Nanobody edits against a YlxR family protein

The target, a YlxR family protein from Coriobacteriia: MSQQRKQPIRTCIACRSTSDKRKLLRIVKGTDGHIDCDATGKCAGRGAYLCPVTACFEMARKRRLLDRALKTSLNNDDYQRLQDQFKALIESEVPGLGTVN

The starting nanobody: QVQLVESGGGLVQPGGSLRLSCAASGFTTPPDAVAWFRQAPGKEREGVSWLEVPDGATTYVDSVKDRFTISRHNANNTVYLQMNMLKPEDTAIYYCAAWTELKGTPDVLFDEYWGQGTQVTVSS

Predicted complex (target, then binder):
Amino acid sequence: MSQQRKQPIRTCIACRSTSDKRKLLRIVKGTDGHIDCDATGKCAGRGAYLCPVTACFEMARKRRLLDRALKTSLNNDDYQRLQDQFKALIESEVPGLGTVN
Amino acid sequence: QVQLVESGGGLVQPGGSLRLSCAASGFTTPPDAVAWFRQAPGKEREGVSWLEVPDGATTYVDSVKDRFTISRHNANNTVYLQMNMLKPEDTAIYYCAAWTELKGTPDVLFDEYWGQGTQVTVSS
């Protein structure tokens, strides 16, 4: 367990590493039921977190961890769309993932 | 008062086998996931294998795939890691870990639990 209590911590649903939520990528089931990566961390809905590396997304995809974490069914097209969103975010803003001003 | 207690580590020759055990107690509900991690001298702790408790799905890092097998015995809440064809690079302290999902939150949050670790040494 972290001894630093100044920032919220989250657990990657794939590799189970814990860190400041600003270092993780949030995937959210919005109030409308739509599933998206959430670069802002502010979208309303149920969120699950992954390390911002493709290996953790691939583990989640293979084990279908998002279905269980977000309490919904995702088909292969959903996972492909999320994979594309995930890759775009980690390529463009790795230092800024999870950071909210 | 959840406790995880590892046992079964020791010194083994290359090519040998060991079975690690992780006795779990104090869970009021089954964990959502269990895993084995290891930490070699001078390195960061790394995940080795994971088991999703609801459906039994397993994942392994590539370096141990086909050599290590994670399993869980439901009746006694014990997690195992069968390690075959051991190599010197498998030398590490091995930790058992478990996660339980917190209820009542919009974000998915977990309590995490760790054992004290058990030493595995593969001499070459």

The site was rich in arginine. The binder's CDR3 lay along target Arg10 to Ile13 and the strand from Arg46 to Tyr49, while CDR2 faced target Cys15, Arg16 and the helical stretch from Met59 to Arg68. Residues are numbered sequentially along each chain, not by an antibody scheme. All structures and binding outcomes here were computed, not measured.

1. The first variant changed threonine 105 to aspartate, proline 106 to aspartate and aspartate 111 to tyrosine. The first two had made backbone hydrogen bonds to target Arg46 and Gly47, respectively; Asp111 had no stable partner. As a result of these edits, predicted affinity increased, and this became the baseline. Tyr111 lay against target Lys6, Gln7 and Pro8, and binder Phe110 gained a backbone bond to target Ile9. This wider grip probably outweighed a lost salt bridge to target Arg10.

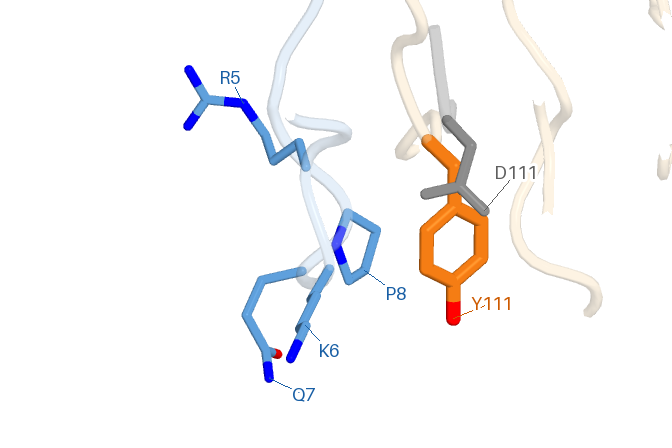
Aspartate 111 to tyrosine beside target Arg5 to Pro8, with the old side chain gray, the new one orange and target residues blue. Dashes in these pictures mark polar contacts in a single prediction; some don't hold up in repeat predictions, and the text doesn't count them.

2. Alanine 33 to glycine, leucine 102 to aspartate and leucine 109 to isoleucine came together. Ala33 had grazed target Arg16, both leucines touched target Pro8, and Leu109 also reached Ile9 and Arg10. The mutant was expected to bind far less avidly than the baseline. No reliable pose emerged; a charge against nonpolar Pro8 may have contributed.

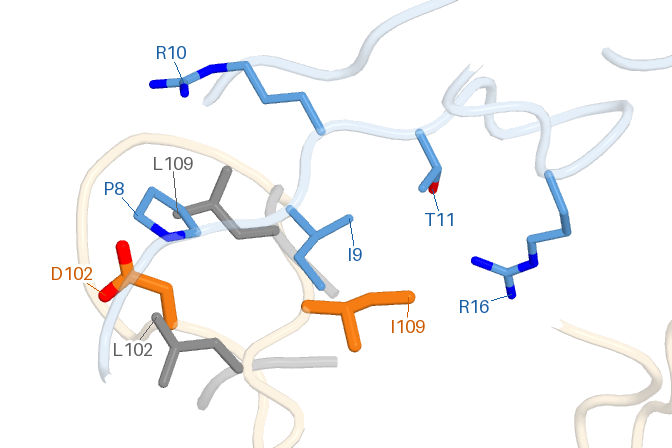
Leucine 109 to isoleucine and leucine 102 to aspartate, near target Pro8 to Thr11.

3. This variant changed tryptophan 50 to valine and glutamate 112 to histidine. Trp50 had covered target Cys15 and Arg16, hydrogen bonding to the Cys15 backbone; Glu112 touched target Ile9. Once the edits were made, the modelled interaction was severely undermined. The placement was uncertain, perhaps because valine lacks tryptophan's broad ring and hydrogen-bond donor.

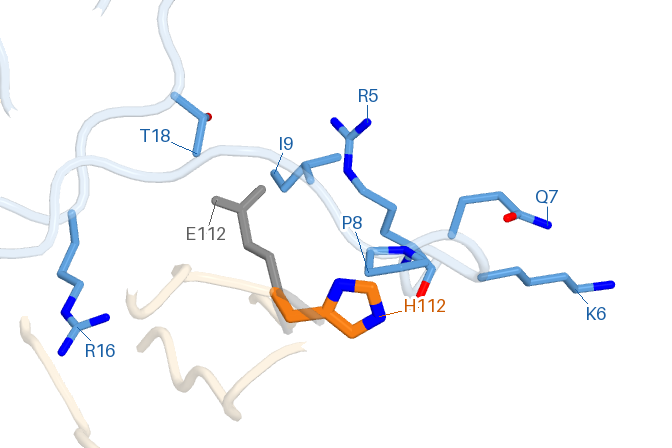
Glutamate 112 to histidine on the earlier pose, near target Arg5 to Ile9.

4. Next came leucine 102 to proline and aspartate 107 to glutamate. Leu102 had touched target Pro8, while Asp107 formed a salt bridge with target Arg26 and hydrogen bonds to Gly47 and Tyr49. With both in the sequence, predicted affinity was much lower. No dependable complex appeared, and proline may have restricted the shape of CDR3.

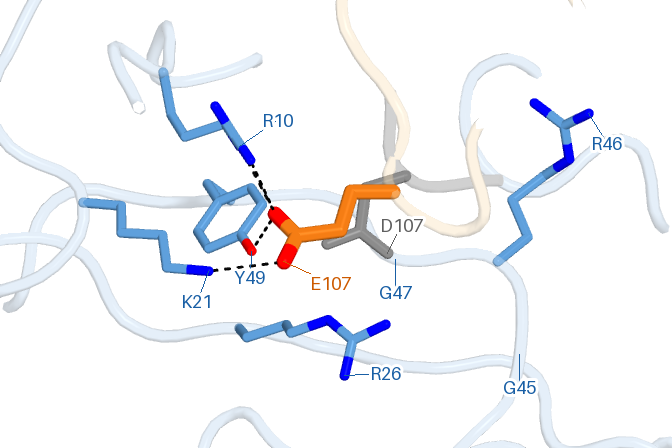
Aspartate 107 to glutamate, near target Arg26, Gly47 and Tyr49.

5. Tryptophan 50 to arginine accompanied phenylalanine 110 to arginine. The rings had rested on target Cys15 and Arg16, and on Thr11 and Ile13, respectively. The variant lost much of its computed affinity. Its pose was unresolved, plausibly because two cations had replaced aromatic packing on an already positive surface.

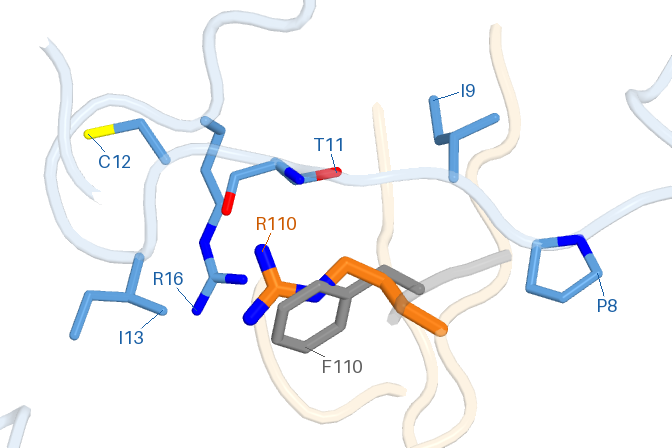
Phenylalanine 110 to arginine on the earlier pose, near target Thr11, Ile13 and Arg16.

6. The edits were aspartate 105 to asparagine, aspartate 106 to proline and aspartate 107 to tyrosine. Asp105 had brushed target Arg46 and Lys71, Asp106 bonded to Arg46 through its backbone, and Asp107 paired with Arg26. Set against the baseline, this was a far weaker binder in the prediction, without a trustworthy pose. The starting design had managed without the first two acids, making the loss of Asp107 the likelier cause.

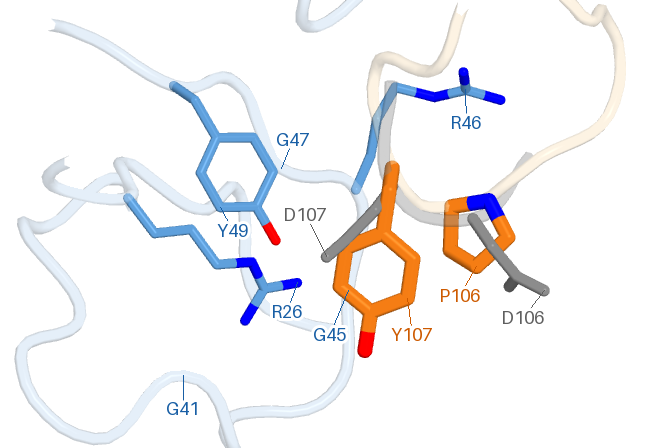
Aspartate 107 to tyrosine and aspartate 106 to proline, near target Arg26, Arg46 and Tyr49.

7. Valine 108 to asparagine was paired with tyrosine 111 to aspartate. Val108 had nestled among target Arg46, Gly47, Ala48 and Ala69, and Tyr111 lay along Lys6 to Pro8. As a result, predicted affinity fell sharply. The binder took a different pose, with Asn108 hydrogen bonding to target Arg46 and Gly47 but missing both alanines, and Asp111 only grazing Arg16. Polar bonds apparently could not replace the lost packing.

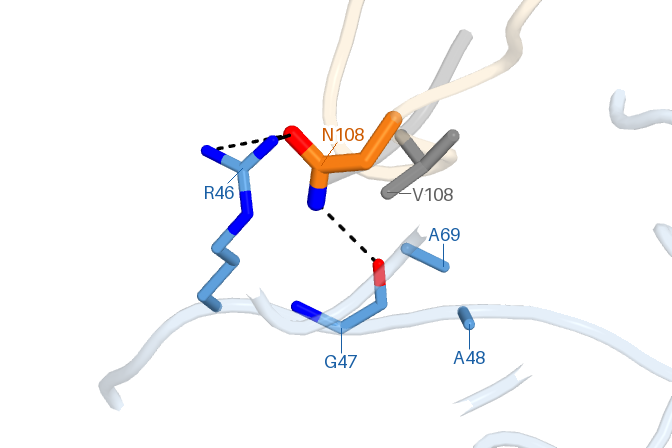
Valine 108 to asparagine, near target Arg46, Gly47, Ala48 and Ala69.

8. This variant changed glutamate 52 to leucine and tyrosine 111 to lysine. Glu52 had bridged target Arg16 and Arg68 and touched Leu65; Tyr111 covered target Lys6 to Pro8. The mutant was expected to bind much less avidly. The pose shifted, Leu52 only skimmed target Arg16 and Leu65, and Lys111 found no lasting partner. Losing an acid and adding a base probably suited this positive site poorly.

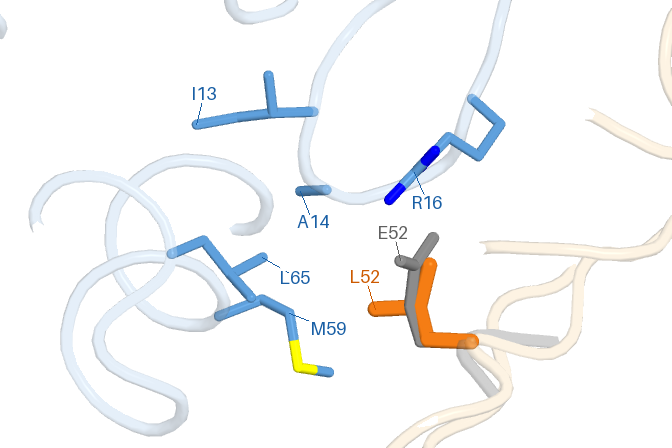
Glutamate 52 to leucine near target Arg16 and Leu65, with the old binder laid onto the new pose.

9. The edits were threonine 59 to isoleucine, leucine 102 to methionine and aspartate 107 to glutamate. The old residues had contacted target Met59, Pro8 and the Arg26 patch, respectively. Once they were replaced, the modelled interaction was roughly preserved, and the baseline stayed. All three kept those partners, though Glu107 lost the bond to target Gly47. Glutamate could thus be accommodated, pointing to proline as the problem in variant 4.

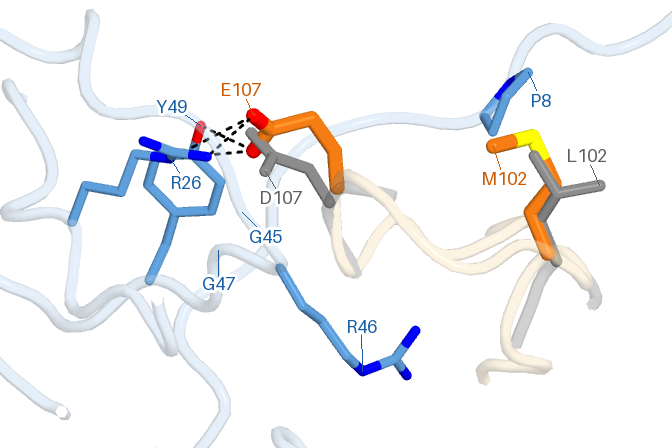
Aspartate 107 to glutamate and leucine 102 to methionine, near target Arg26, Tyr49 and Pro8.

10. Alanine 57 to isoleucine came with tyrosine 111 to aspartate. Ala57 had sat against target Arg63, and Tyr111 against Lys6 to Pro8. With these in the sequence, predicted affinity was far lower. No convincing pose was found; crowding at Arg63, loss of the ring, or both could be responsible.

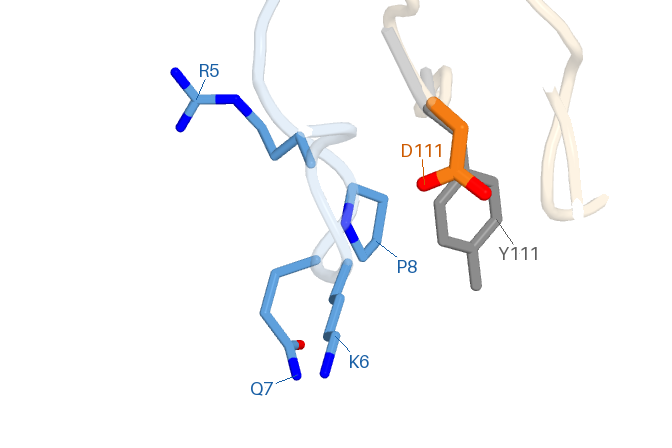
Tyrosine 111 to aspartate on the earlier pose, near target Arg5 to Pro8.

11. Alanine 57 to serine was combined with aspartate 105 to threonine. Ala57 had touched target Arg63, while Asp105 only brushed Arg46 and Lys71. The variant kept about the same computed affinity and was not carried forward. Ser57 hydrogen bonded to target Arg63 and the Thr105 backbone to Arg46, but binder Asp107 lost its Gly47 bond. The charge at 105 seemed dispensable.

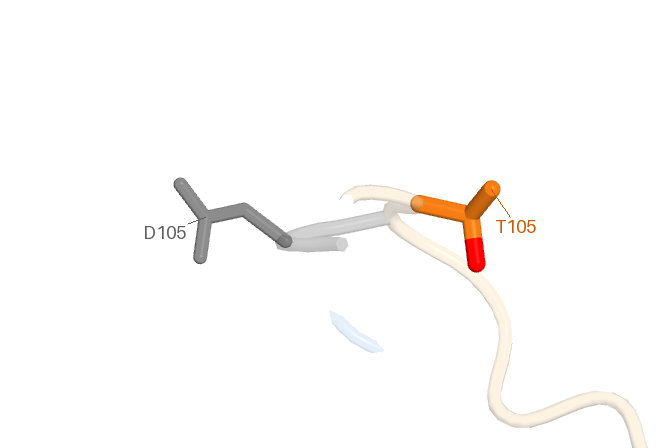
Aspartate 105 to threonine, with the old binder laid onto the new pose and no target residue near enough to draw.

12. This variant changed aspartate 55 to asparagine, leucine 102 to alanine and leucine 109 to tyrosine. Asp55 had formed a salt bridge with target Arg68, and the leucines shared target Pro8. Set against the baseline, it was predicted to be a much weaker binder. It had no clear placement, possibly because shrinking one leucine and enlarging the other spoiled their fit.

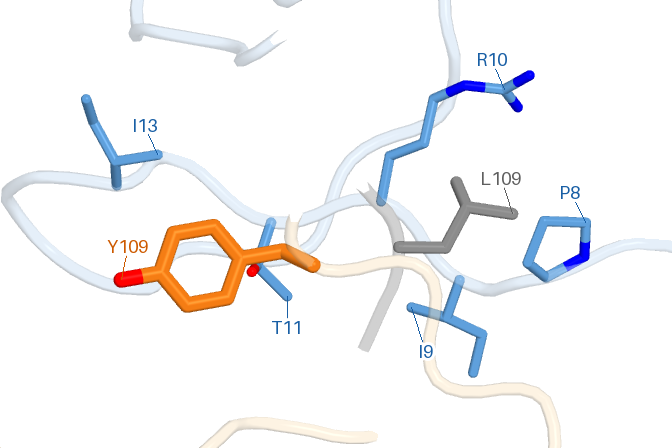
Leucine 109 to tyrosine, near target Pro8, Ile9 and Arg10.

13. The edits were tryptophan 99 to phenylalanine, glycine 104 to alanine and tyrosine 111 to proline. Trp99 had lain against target Arg16, the Gly104 backbone bonded to target Arg46 and Lys71, and Tyr111 covered Lys6 to Pro8. As a result, predicted affinity dropped steeply. With no reliable pose and three contact points altered, the cause could not be isolated.

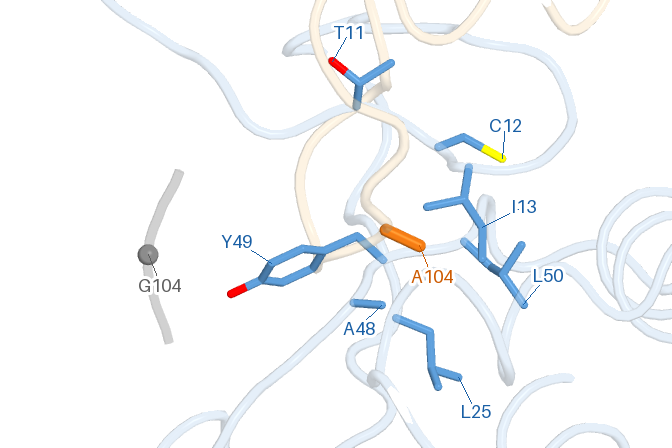
Glycine 104 to alanine on the earlier pose, with target Thr11 to Ile13 and Ala48 to Leu50.

14. Tryptophan 99 to phenylalanine returned, with glycine 104 to glutamine and leucine 109 to tryptophan. The old residues had met target Arg16, Arg46 and Lys71, and Pro8 to Arg10, respectively. The mutant was expected to bind far less avidly. Its pose was indeterminate; the loop may need glycine's flexibility, although the smaller ring at 99 or larger one at 109 could also explain this.

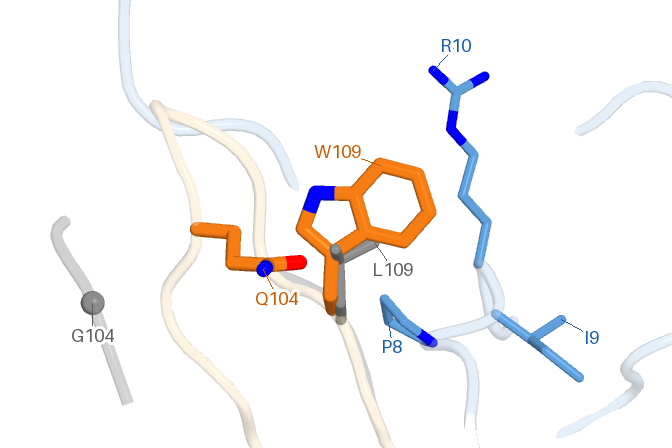
Leucine 109 to tryptophan and glycine 104 to glutamine, with target Pro8 to Arg10.

15. Alanine 33 to valine accompanied phenylalanine 110 to tyrosine. Ala33 had grazed target Arg16; Phe110 rested on target Thr11 and Ile13 and bonded to the Ile9 backbone. Once the edits were made, the modelled interaction was strengthened, giving a new baseline. Both new side chains pressed against target Arg16, and Tyr110 kept Thr11 and Ile9. Enclosing the arginine probably helped, even though it lost its salt bridge with binder Glu52.

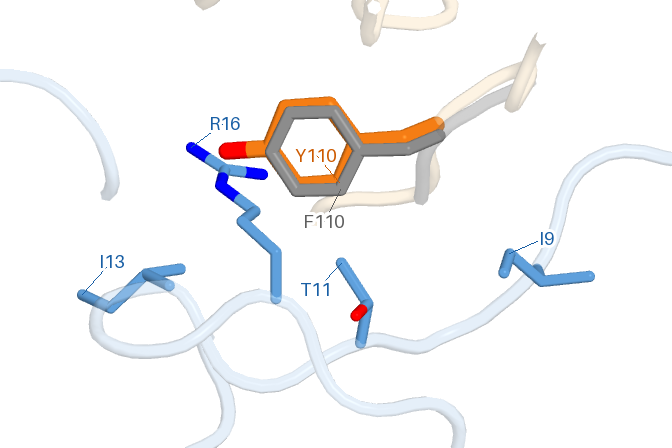
Phenylalanine 110 to tyrosine, near target Ile9, Thr11, Ile13 and Arg16.

16. Next came aspartate 55 to asparagine and alanine 57 to glycine. In the current baseline, both only skimmed target Arg63, with Asp55 also brushing Arg68. With these in the sequence, predicted affinity was higher, and the variant became the baseline. Their own contacts stayed marginal and did not explain the gain. Elsewhere, binder Asp32 gained salt bridges to target Arg16 and Arg68, and binder Phe37 reached Arg16, suggesting an indirect adjustment of the fit.

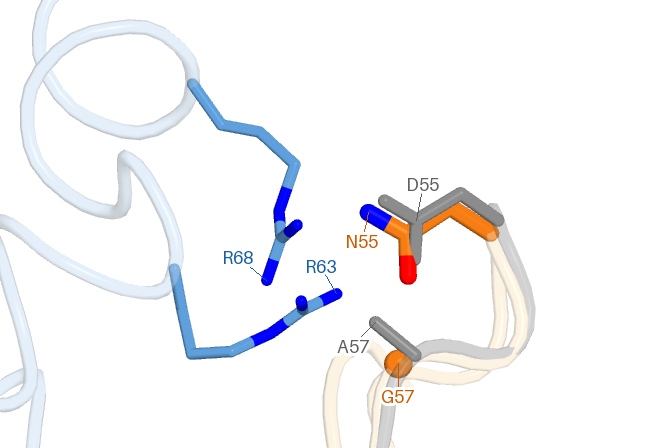
Aspartate 55 to asparagine and alanine 57 to glycine, near target Arg63 and Arg68.

17. This variant changed aspartate 32 to tyrosine and glutamate 112 to aspartate. Asp32 had bridged target Arg16 and Arg68, while Glu112 held target Arg5 by a salt bridge and a backbone bond and touched Ile9. The variant lost much of its computed affinity. No credible pose remained, perhaps because one acid was gone and the other had less reach.

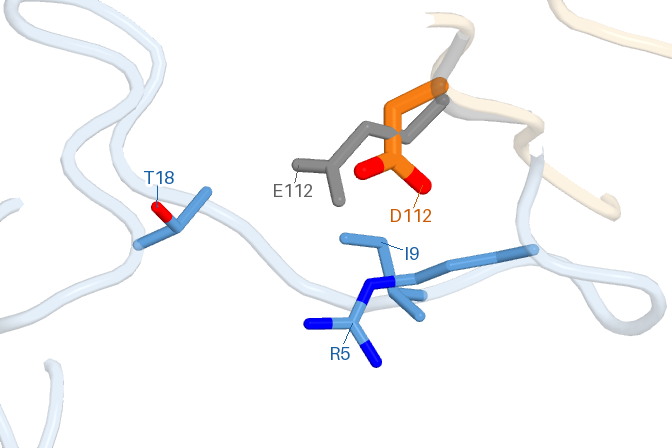
Glutamate 112 to aspartate on the earlier pose, near target Arg5, Ile9 and Thr18.

18. Tyrosine 111 to threonine was paired with tyrosine 113 to glutamine. Tyr111 had lain against target Gln7 and Pro8, and Tyr113 against Gln4. Set against the baseline, this was predicted to be a far weaker binder. Thr111 merely grazed target Arg5 and Lys6, and Gln113 had no stable contact, suggesting that the target's N-terminal segment favored broad rings.

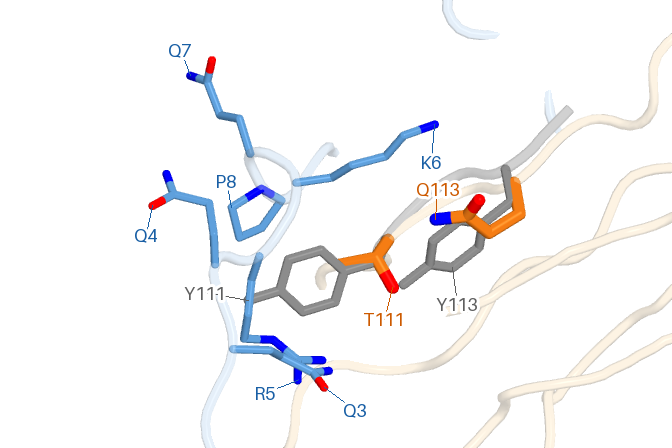
Tyrosine 111 to threonine and tyrosine 113 to glutamine, along target Gln3 to Pro8.

The best design was variant 16, which combined the edits of variants 1, 15 and 16. It had a confidently modelled interface and was predicted to bind far better than the start.

Its sequence: QVQLVESGGGLVQPGGSLRLSCAASGFTTPPDVVAWFRQAPGKEREGVSWLEVPNGGTTYVDSVKDRFTISRHNANNTVYLQMNMLKPEDTAIYYCAAWTELKGDDDVLYYEYWGQGTQVTVSS

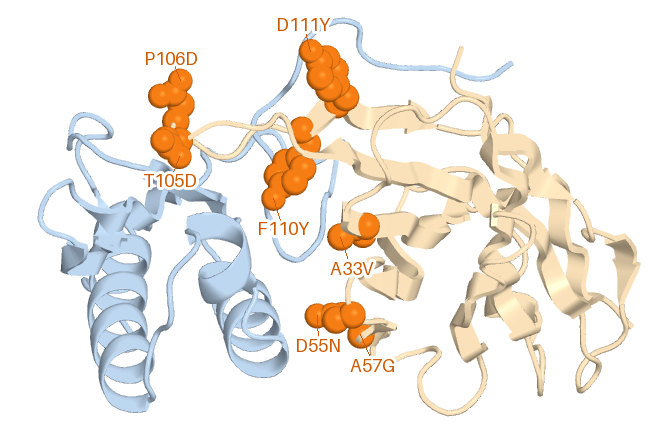
The final complex, with the target pale blue, the binder pale orange and side chains differing from the start as orange spheres.

The predictions favored a binder that meets this target's arginines with acids: Asp32 for target Arg16 and Arg68, Glu52 for Arg63 and Arg68, Glu101 for Arg46, Asp107 (or glutamate) for Arg10 and Arg26, and Glu112 for Arg5. They also favored packing around target Arg16, supplied by binder Val33, Phe37, Trp99 and Tyr110, with Trp50 on neighboring Cys15. In CDR3, the preferred arrangement was leucine or methionine at 102, glycine at 104, valine against the target's alanines at 108, leucine at 109, and tyrosines at 111 and 113 along the target's N-terminal segment.

Since edits always came in groups, these individual preferences remain inferences. Binder positions 55 and 105 appeared not to need a charge, and 57 accepted small residues. The predictions argued against added positive charge, new prolines in CDR3, charged or polar replacements for the nonpolar contacts, and removing the aromatic rings at the interface.